# Fitting a nanobody to a mixed polar and nonpolar surface

How does a protein grip a surface where small nonpolar patches lie among acids, an arginine, histidines and threonines? Covering the nonpolar groups is favorable, but it also strips water from their polar neighbors, which then need new partners. This is the problem posed by our site on 2-amino-4-hydroxy-6-hydroxymethyldihydropteridine pyrophosphokinase, a folate synthesis enzyme, here from Myxococcota.

Target sequence: MRVVIGLGTNLGDRLATMREAVRRIATFADVVSRSHVYETAPIGPDQPDYLNAAVLVEWRGTALDLLDELRRIEADLGRDREKEMRWGPRTMDLDMLWIDGLVVDEPRLSVPHPRMHERAFALAPLLDVAPEATNPRTNEHYTLPDGQTVTRSNRSL

Starting nanobody (VHH): QVQLQESGGGLEQPGGSLRLSCATSGVIFEINNAGWYRQAPGKQRELVATFDSEGIPYYADFVEGRFTISRDNAKNTVYLQMNGLRPEDTAVYYCHASIVDLETNELSAYWGQGTQVTVSS

Co-folded model of the target and the binder:
């Protein structure tokens, strides 16, 4: 199945951490395409800007098995979702943004997020790697929302 | 402020051809993604053709090899060459582009106002 995995971080050597996450993903899935890197303002005060990016992968398993692989990478790179404050800094987030033609609504996984169409930080990198993507919940194509901007970095994954 | 303006629509016979243009204007910028969408009366807007951020084209299945998307970066213009037109291609065609402002690196998206394509039955 074709899956877009979102990468986000605002801690440590952000770009190096993203590149390492991509290398680890490549050990179990085929990385087809990589987005530009984007910078977004943090939600809470006194935090560094987030870096956001995405990769398109070919995956030969279930969505929940992929989630388990992604959670393992997050744990290895210092992510502790159980201890994180809602607004606190994070080392690395790996999220399934979109699965081609599939909706997943499980207790621990909802893909795509119902409001992803409102989130430029997710849509910009998603559209870099899958400009044809449709929301499987509505059958509408994703486009960047009016009135939102993201800053595109000159650095690559 | 970036503005998109479509042109090249009109009335055509089945099997005929049209070339749509989407001119972009503004300060120093780079086109990140660009594409063509269409909307027939009472229908949802649907993708016709688009470029990814690396410039690789994608076409909707209904295009069936009849249309070609291209761009001229020197003129900041995106084109849709439409051949083998059919009555079901009748719609308003919209340009959509995401643009990077090279002074600020901000990415923003824009829609054009649309150009009517009508193919007689």
């Amino acid at each position: 199945m074709r899956v877009v995995i979102g990468l986000g971080t605002n801690l440590g050597d952000r770009l190096a951490t993203m590149r390492e996450a991509v290398r680890r993903i490549a050990t179990f899935a085929d990385v087809v395409s990589r987005s530009h890197v984007y910078e977004t303002a943090p939600i809470g005060p006194d935090q560094p800007d987030y870096l956001n990016a995405a990769v398109l992968v070919e995956w030969r398993g279930t969505a929940l098995d992929l989630l388990d692989e992604l959670r393992r990478i997050e744990a290895d790179l210092g992510r502790d979702r159980e201890k994180e404050m809602r607004w606190g800094p994070r080392t690395m987030d790996l999220d399934m943004l979109w699965i081609d033609g599939l909706v997943v609504d499980e207790p621990r996984l909802s893909v795509p997020h119902p409001r992803m169409h409102e989130r430029a930080f997710a849509l910009a990198p998603l559209l870099d790697v899958a400009p044809e993507a449709t929301n499987p919940r509505t059958n509408e194509h994703y486009t960047l929302p009016d009135g939102q901007t993201v800053t595109r970095s000159n650095r690559s994954l | 402020q970036v503005q998109l303006q479509e042109s090249g629509g009109g009335l055509e016979q089945p099997g005929g051809s049209l070339r749509l243009s989407c001119a972009t204007s503004g300060v120093i910028f780079e086109i990140n993604n660009a594409g063509w969408y269409r909307q027939a009366p009472g229908k949802q807007r649907e993708l016709v053709a688009t470029f990814d951020s690396e410039g690789i084209p994608y076409y909707a299945d209904f295009v069936e090899g009849r249309f070609t998307i291209s761009r001229d970066n020197a003129k900041n213009t995106v084109y849709l060459q439409m051949n083998g037109l059919r009555p079901e291609d009748t719609a308003v065609y919209y340009c959509h582009a995401s643009i990077v402002d090279l002074e600020t690196n901000e990415l923003s998206a824009y829609w054009g106002q649309g150009t009517q394509v009508t193919v007689s039955s």

Every structure and outcome here reflects a computer prediction of the interface, and none is a laboratory measurement. Residues are numbered sequentially along each chain, not by an antibody scheme. Each step makes replacements in the baseline, meaning the best binder so far, whose three binding loops are called CDR1, CDR2 and CDR3.

## CDR2 and the target's proline

Q: Binder Thr50 rests against target Pro131, while binder Glu106 grazes target Thr149, Val150 and Thr151. Should we prioritize threonine 50 to glutamate together with glutamate 106 to aspartate?

A: No, predicted binding falls sharply, and the baseline stays. The variant cannot be placed reliably on the target, so there are no new contacts to read. Forcing a charge against a nonpolar proline ring could be costly, but either replacement may be responsible.

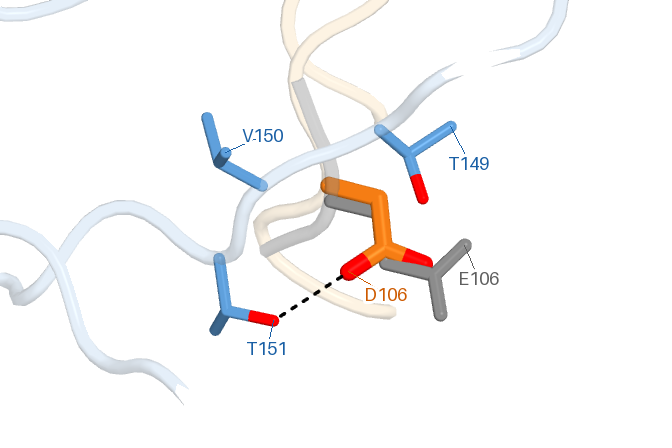
Glutamate 106 to aspartate near target Thr149, Val150 and Thr151, with the old side chain gray, the new one orange and the target's residues blue. The close-ups each come from a single predicted structure, whose polar contacts are dashed; the text goes by what most predictions agree on, which may be fewer bonds.

Q: Binder Asp52 also lies against target Pro131. After aspartate 52 to asparagine, how well does this nanobody bind?

A: Probably better than before, according to the prediction, and it becomes the baseline. Asn52 still meets the proline, and binder Glu54 gains a hydrogen bond to target Ser33. The replacement keeps the shape and removes the charge, which suggests that a neutral amide is easier to accommodate beside this ring.

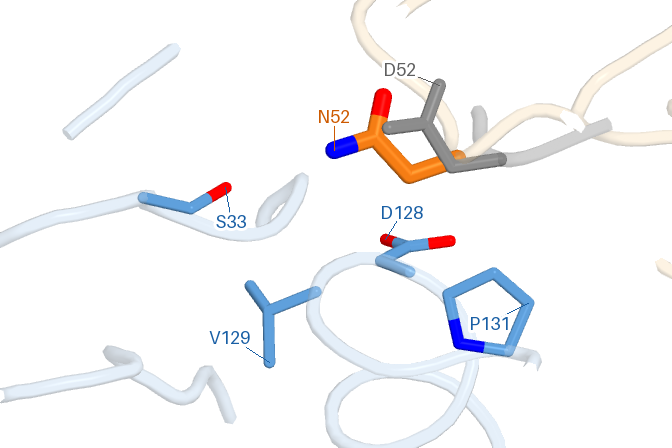
Aspartate 52 to asparagine, with target Ser33, Asp128, Val129 and Pro131.

## CDR1 and the flanks of CDR3

Q: Binder Asn32 hydrogen bonds to target His36, Asp128 and Arg152, and binder Ser108 just reaches target Leu144. Is there any binding benefit from asparagine 32 to histidine with serine 108 to alanine?

A: Yes, a predicted benefit, and both are carried forward. His32 keeps the bonds to target Asp128 and Arg152, adds one to target Tyr38 and leans on target His36. Ala108 only brushes target Gln148 and Thr149. Binder Ser53 shifts its bonding from the target's Asp128 backbone to His36. In the binder's framework, Tyr37 moves from target His141 to Thr143, and Gln44 meets target Glu140. A ring that both packs and hydrogen bonds plausibly suits this polar cluster, though this step cannot divide the credit.

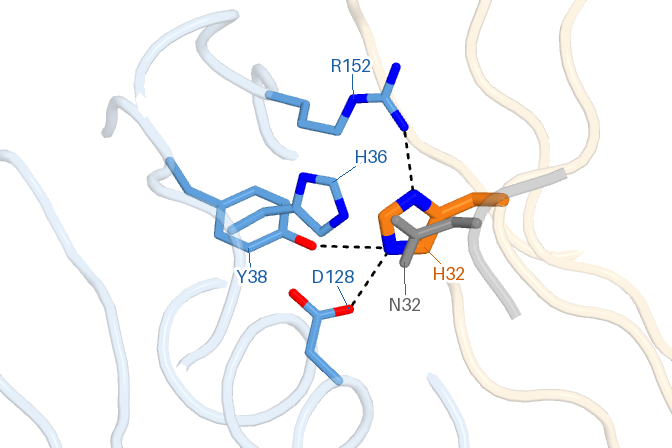
Asparagine 32 to histidine among target His36, Tyr38, Asp128 and Arg152.

Q: Binder Ser98 makes only glancing contact with target Leu144, as binder Glu106 does with target Thr149 through Thr151. With serine 98 to asparagine and glutamate 106 to glutamine, does the variant retain, exceed or fall short of the baseline's binding?

A: It is predicted to exceed it, and both replacements join the baseline. Asn98 now settles against target Leu144, and Gln106 against target Thr149. The extra reach at 98, the loss of charge at 106, or both may allow closer packing.

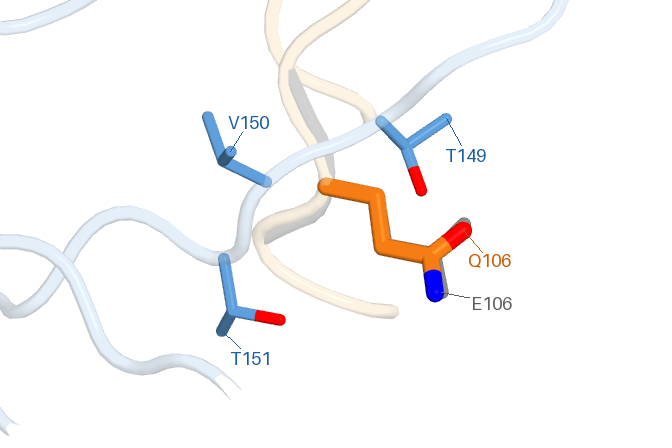
Glutamate 106 to glutamine beside target Thr149, Val150 and Thr151.

Q: Consider binder Asn98 again, resting on target Leu144. Is asparagine 98 to valine likely to harm binding?

A: Yes, the predicted harm is large, so Asn98 stays. Valine still touches the leucine, but binder Trp111 loses its contact with target Thr143. Although valine looks a natural partner for leucine, its branching close to the backbone may disturb how the loop sits.

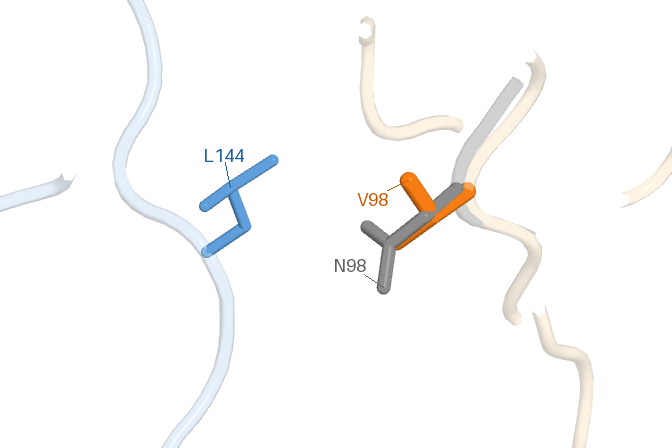
Asparagine 98 to valine next to target Leu144.

## The charged partners of CDR1 and CDR2

Q: Binder Glu30 forms a salt bridge with target Arg152. Should we prioritize glutamate 30 to arginine?

A: No, computed binding falls, and we keep Glu30. Arg30 brings a positive charge close to target Arg152, which gains packing from binder His32 but loses it from binder Val100. Exchanging attraction for repulsion is the likely cost.

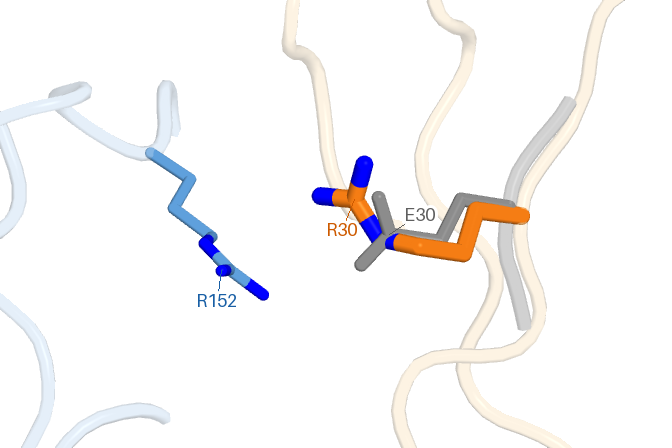
Glutamate 30 to arginine near target Arg152.

Q: Binder Tyr58 lies across target Pro131 and Glu132. After tyrosine 58 to arginine, how well does the nanobody bind?

A: It is expected to bind less well, so the baseline stands. Arg58 makes a salt bridge with target Glu132, but it also approaches target Arg2 and no longer covers the proline. The repulsion and the lost packing probably outweigh the new ion pair.

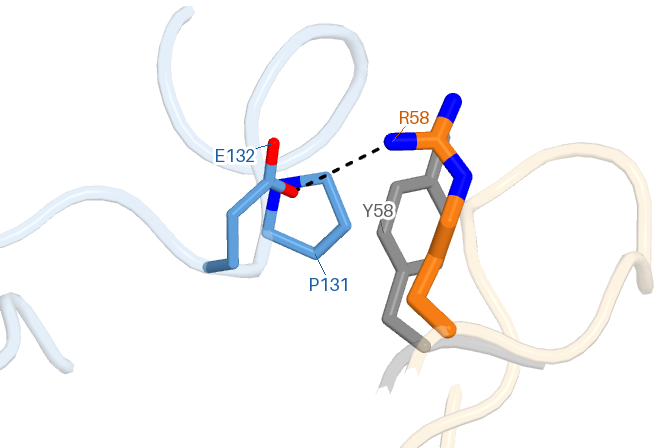
Tyrosine 58 to arginine, with target Pro131 and Glu132.

Q: Binder His32 touches the target's His36 and bonds to its Tyr38, Asp128 and Arg152, while binder Tyr58 covers target Pro131 and Glu132. Is there any benefit from histidine 32 to asparagine with tyrosine 58 to methionine?

A: None. The pair is a large predicted liability and is set aside. Asn32 keeps those hydrogen bonds but not the packing against target His36, and Met58 holds only target Glu132. Binder Ser53 also leaves target His36 for the Asp128 backbone. Since position 32 retains its bonds, the loss of packing by one or both rings is a reasonable explanation.

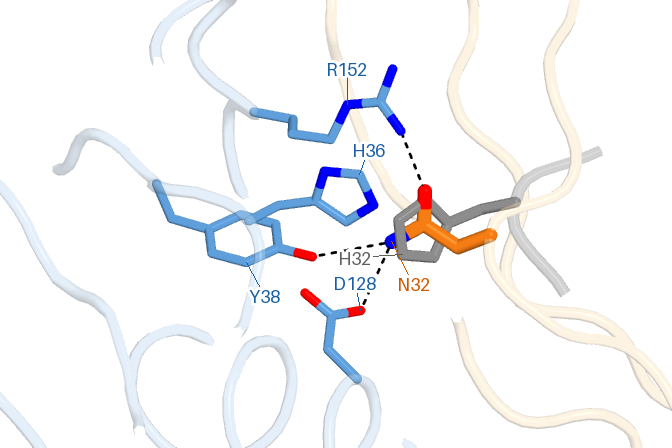
Histidine 32 to asparagine among target His36, Tyr38, Asp128 and Arg152.

## The target's strand and its surroundings

Q: Binder Asn105 and Leu107 pair backbone to backbone with target Arg152 and Val150, respectively, and the leucine side chain nestles among target Tyr38, Leu144 and Val150. Does asparagine 105 to aspartate with leucine 107 to valine retain, exceed or fall short of the baseline's binding?

A: It falls far short in the prediction, and neither is kept. The backbone bonds survive, but Val107 packs only against target Tyr38, and several contacts elsewhere rearrange. The shorter side chain probably underfills this nonpolar patch, though the new charge at 105 may contribute.

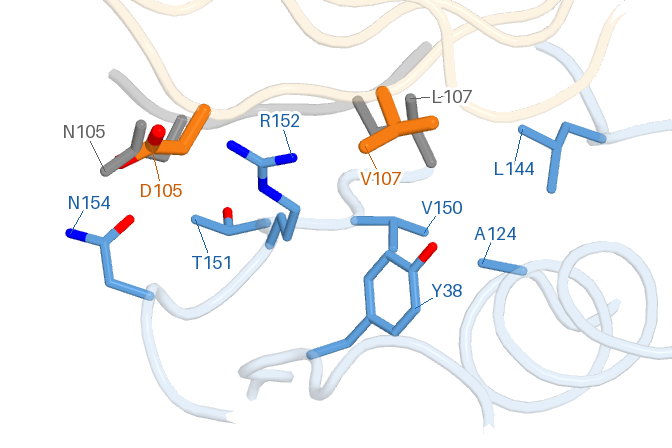
Leucine 107 to valine and asparagine 105 to aspartate, with target residues including Tyr38, Leu144, Val150 and Arg152.

Q: Binder His32 sits among target His36, Tyr38, Asp128 and Arg152, and binder Gln106 rests on target Thr149. Is histidine 32 to tyrosine with glutamine 106 to glutamate likely to be harmful?

A: Yes, modelled binding is much weaker, and the baseline holds. Tyr32 bonds only to target Asp128 and Arg152, while Glu106 merely skims the strand. The whole nanobody shifts, losing contacts made by its Tyr37, Gln44 and Leu47 while picking up others. Tyrosine may be too large here, but the restored charge at 106 could also matter.

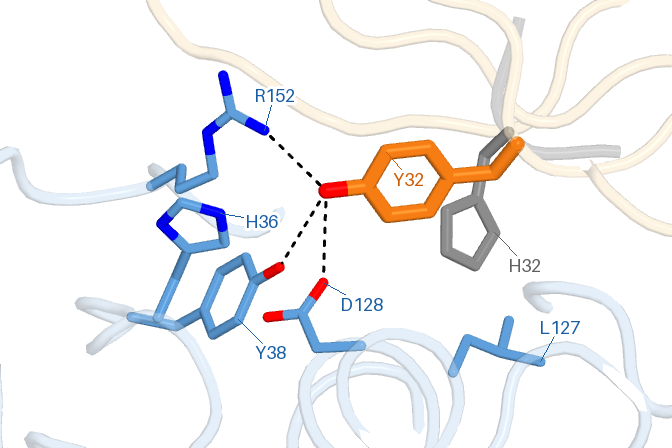
Histidine 32 to tyrosine near target His36, Tyr38, Asp128 and Arg152, with the old binder laid onto the new pose.

Q: Binder Tyr58 covers target Pro131 and Glu132, whereas binder Ala108 hardly reaches target Gln148 and Thr149. Should we prioritize tyrosine 58 to glycine with alanine 108 to glutamine?

A: No, expected binding falls, so we pass over it. Gln108 gains packing against target Thr149, but Gly58 makes no lasting contact. Removing the aromatic ring probably costs more than anything the glutamine returns.

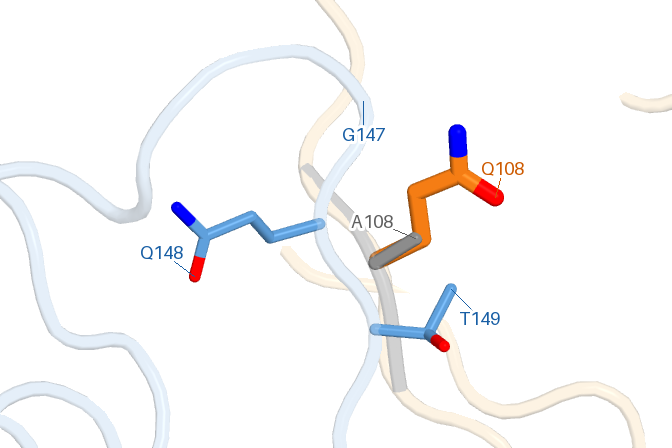
Alanine 108 to glutamine beside target Gly147, Gln148 and Thr149.

Q: Binder Val100 leans on target Arg152, whose backbone bonds to that of binder Asn105. After valine 100 to lysine and asparagine 105 to histidine, how well does the nanobody bind?

A: Far less well, the prediction says, and the baseline is unchanged. No dependable bound arrangement emerges, so contacts cannot explain the result. Repulsion between the new lysine and target Arg152 is one possibility.

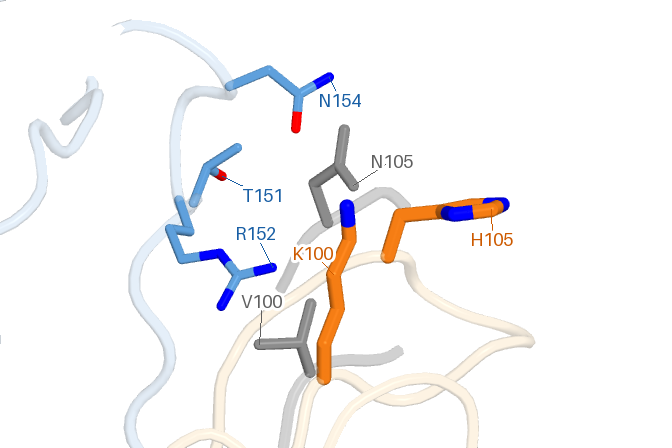
Valine 100 to lysine and asparagine 105 to histidine, laid onto the earlier pose, with target Thr151, Arg152 and Asn154.

## The rim and the nonpolar patch

Q: Binder Ser53 hydrogen bonds to target His36, and binder Thr104 lightly touches target Thr151. Is there any benefit from serine 53 to methionine with threonine 104 to serine?

A: None. It is a predicted liability and is not adopted. Met53 spreads over target Ser35, His36 and Asp128 without the hydrogen bond, Ser104 has no stable contact, and binder Tyr58 slips off target Pro131. Extra bulk on this polar surface may displace CDR2.

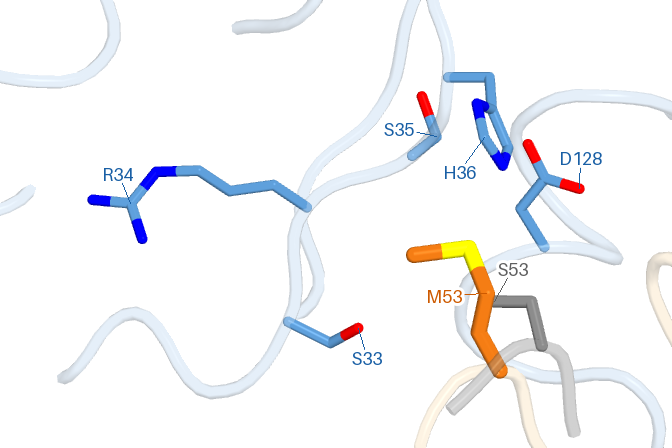
Serine 53 to methionine near target Ser35, His36 and Asp128, with the old binder laid onto the new pose.

Q: Binder Leu107 contacts target Tyr38, Leu144 and Val150, and binder Ala109 also meets that Leu144. Does leucine 107 to glutamine with alanine 109 to glutamine retain, exceed or fall short of the baseline's binding?

A: Its computed binding falls short, and both old residues stay. Gln109 still touches target Leu144 and adds hydrogen bonds to its backbone and to target Asp146. Gln107 keeps only the packing and backbone bond with target Val150. The new polar bonds apparently do not repay the lost nonpolar contact.

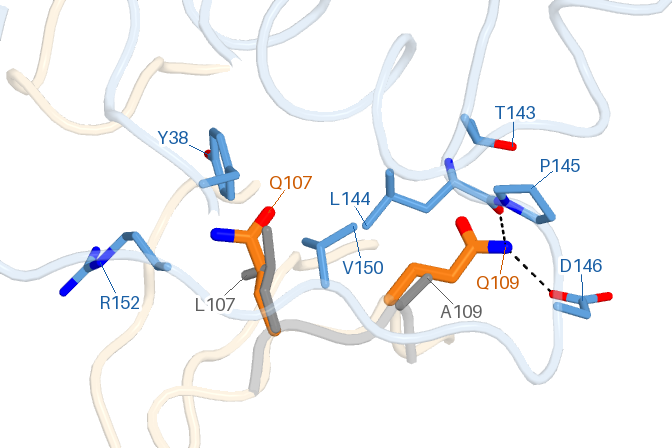
Leucine 107 to glutamine and alanine 109 to glutamine, with target residues including Tyr38, Leu144, Asp146 and Val150.

## Around target Arg152

Q: Target Arg152 receives a salt bridge from binder Glu30 and packing from binder Val100. Is glutamate 30 to tyrosine with valine 100 to leucine likely to be harmful?

A: Yes, harm is predicted, and the baseline remains. Leu100 still lies against the arginine, now joined by binder His32, but Tyr30 finds no steady partner. The missing salt bridge is the likeliest cause, consistent with the arginine replacement at position 30.

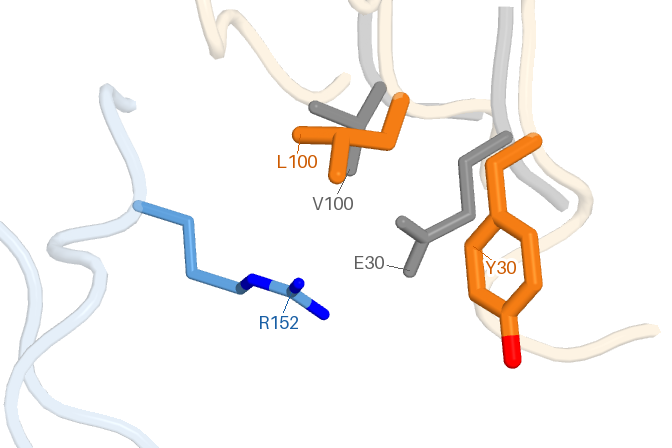
Valine 100 to leucine and glutamate 30 to tyrosine around target Arg152.

Q: In this baseline, binder Asn52 only grazes target Pro131, and binder Asn105 has its backbone bond to target Arg152. Should we prioritize asparagine 52 to isoleucine with asparagine 105 to glutamate?

A: No, predicted binding drops steeply, and neither goes forward. Ile52 packs against the proline, and Glu105 adds a salt bridge to target Arg152 while keeping the backbone bond. However, binder His32 loses its bonds to target Tyr38 and Asp128, and binder Ser53 its bond to target His36. The local gains seem to come at the expense of that network.

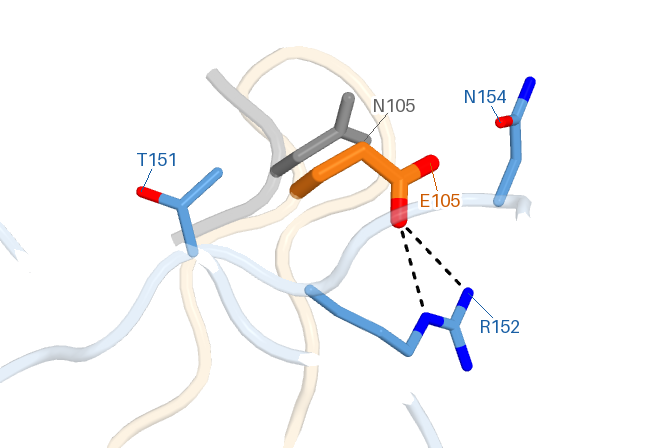
Asparagine 105 to glutamate beside target Thr151, Arg152 and Asn154.

Q: Binder His32 meets target His36, Tyr38, Asp128 and Arg152, and binder Asn105 pairs with that arginine's backbone. After histidine 32 to asparagine and asparagine 105 to isoleucine, how well does the nanobody bind?

A: Probably less well, as modelled, so we keep the baseline. Ile105 retains the backbone bond and adds packing against target Thr151. Asn32 again preserves its hydrogen bonds, but both it and binder Ser53 let go of target His36, and the framework contacts shift. The recurring pattern points toward the histidine ring without isolating it.

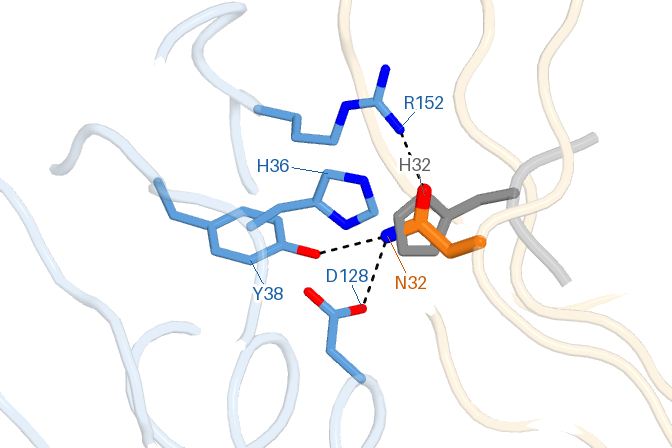
Histidine 32 to asparagine, shown with target His36, Tyr38, Asp128 and Arg152.

## The whole interface

The best design carries asparagine 32 to histidine, aspartate 52 to asparagine, serine 98 to asparagine, glutamate 106 to glutamine and serine 108 to alanine. It is predicted to bind far better than the starting nanobody, and its interface is modelled with confidence.

Final sequence: QVQLQESGGGLEQPGGSLRLSCATSGVIFEIHNAGWYRQAPGKQRELVATFNSEGIPYYADFVEGRFTISRDNAKNTVYLQMNGLRPEDTAVYYCHANIVDLETNQLAAYWGQGTQVTVSS

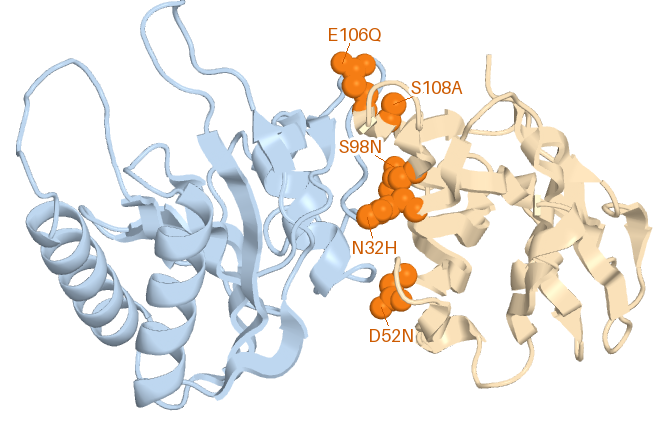
The final complex, with the target pale blue, the binder pale orange and the side chains that differ from the start as orange spheres.

What does this target want? The clearest evidence comes from single replacements, where the predictions favor an acid at binder position 30 for target Arg152, a neutral amide at 52 near target Pro131, tyrosine at 58 over target Pro131 and Glu132, and asparagine rather than valine at 98 beside target Leu144.

With less certainty, the paired replacements favor the binder's His32 and small, polar Ser53 around target His36, and its Leu107 filling the patch of target Tyr38, Leu144 and Val150. They also favor uncharged residues at the binder's Thr50, Val100, Asn105 and Gln106, with the CDR3 backbone paired along the target's strand.

The predictions disfavor positive charge near target Arg152, charge against target Pro131, and a shorter or polar side chain at binder position 107. They also disfavor adding a salt bridge or hydrogen bond when it costs existing packing or the network around binder His32.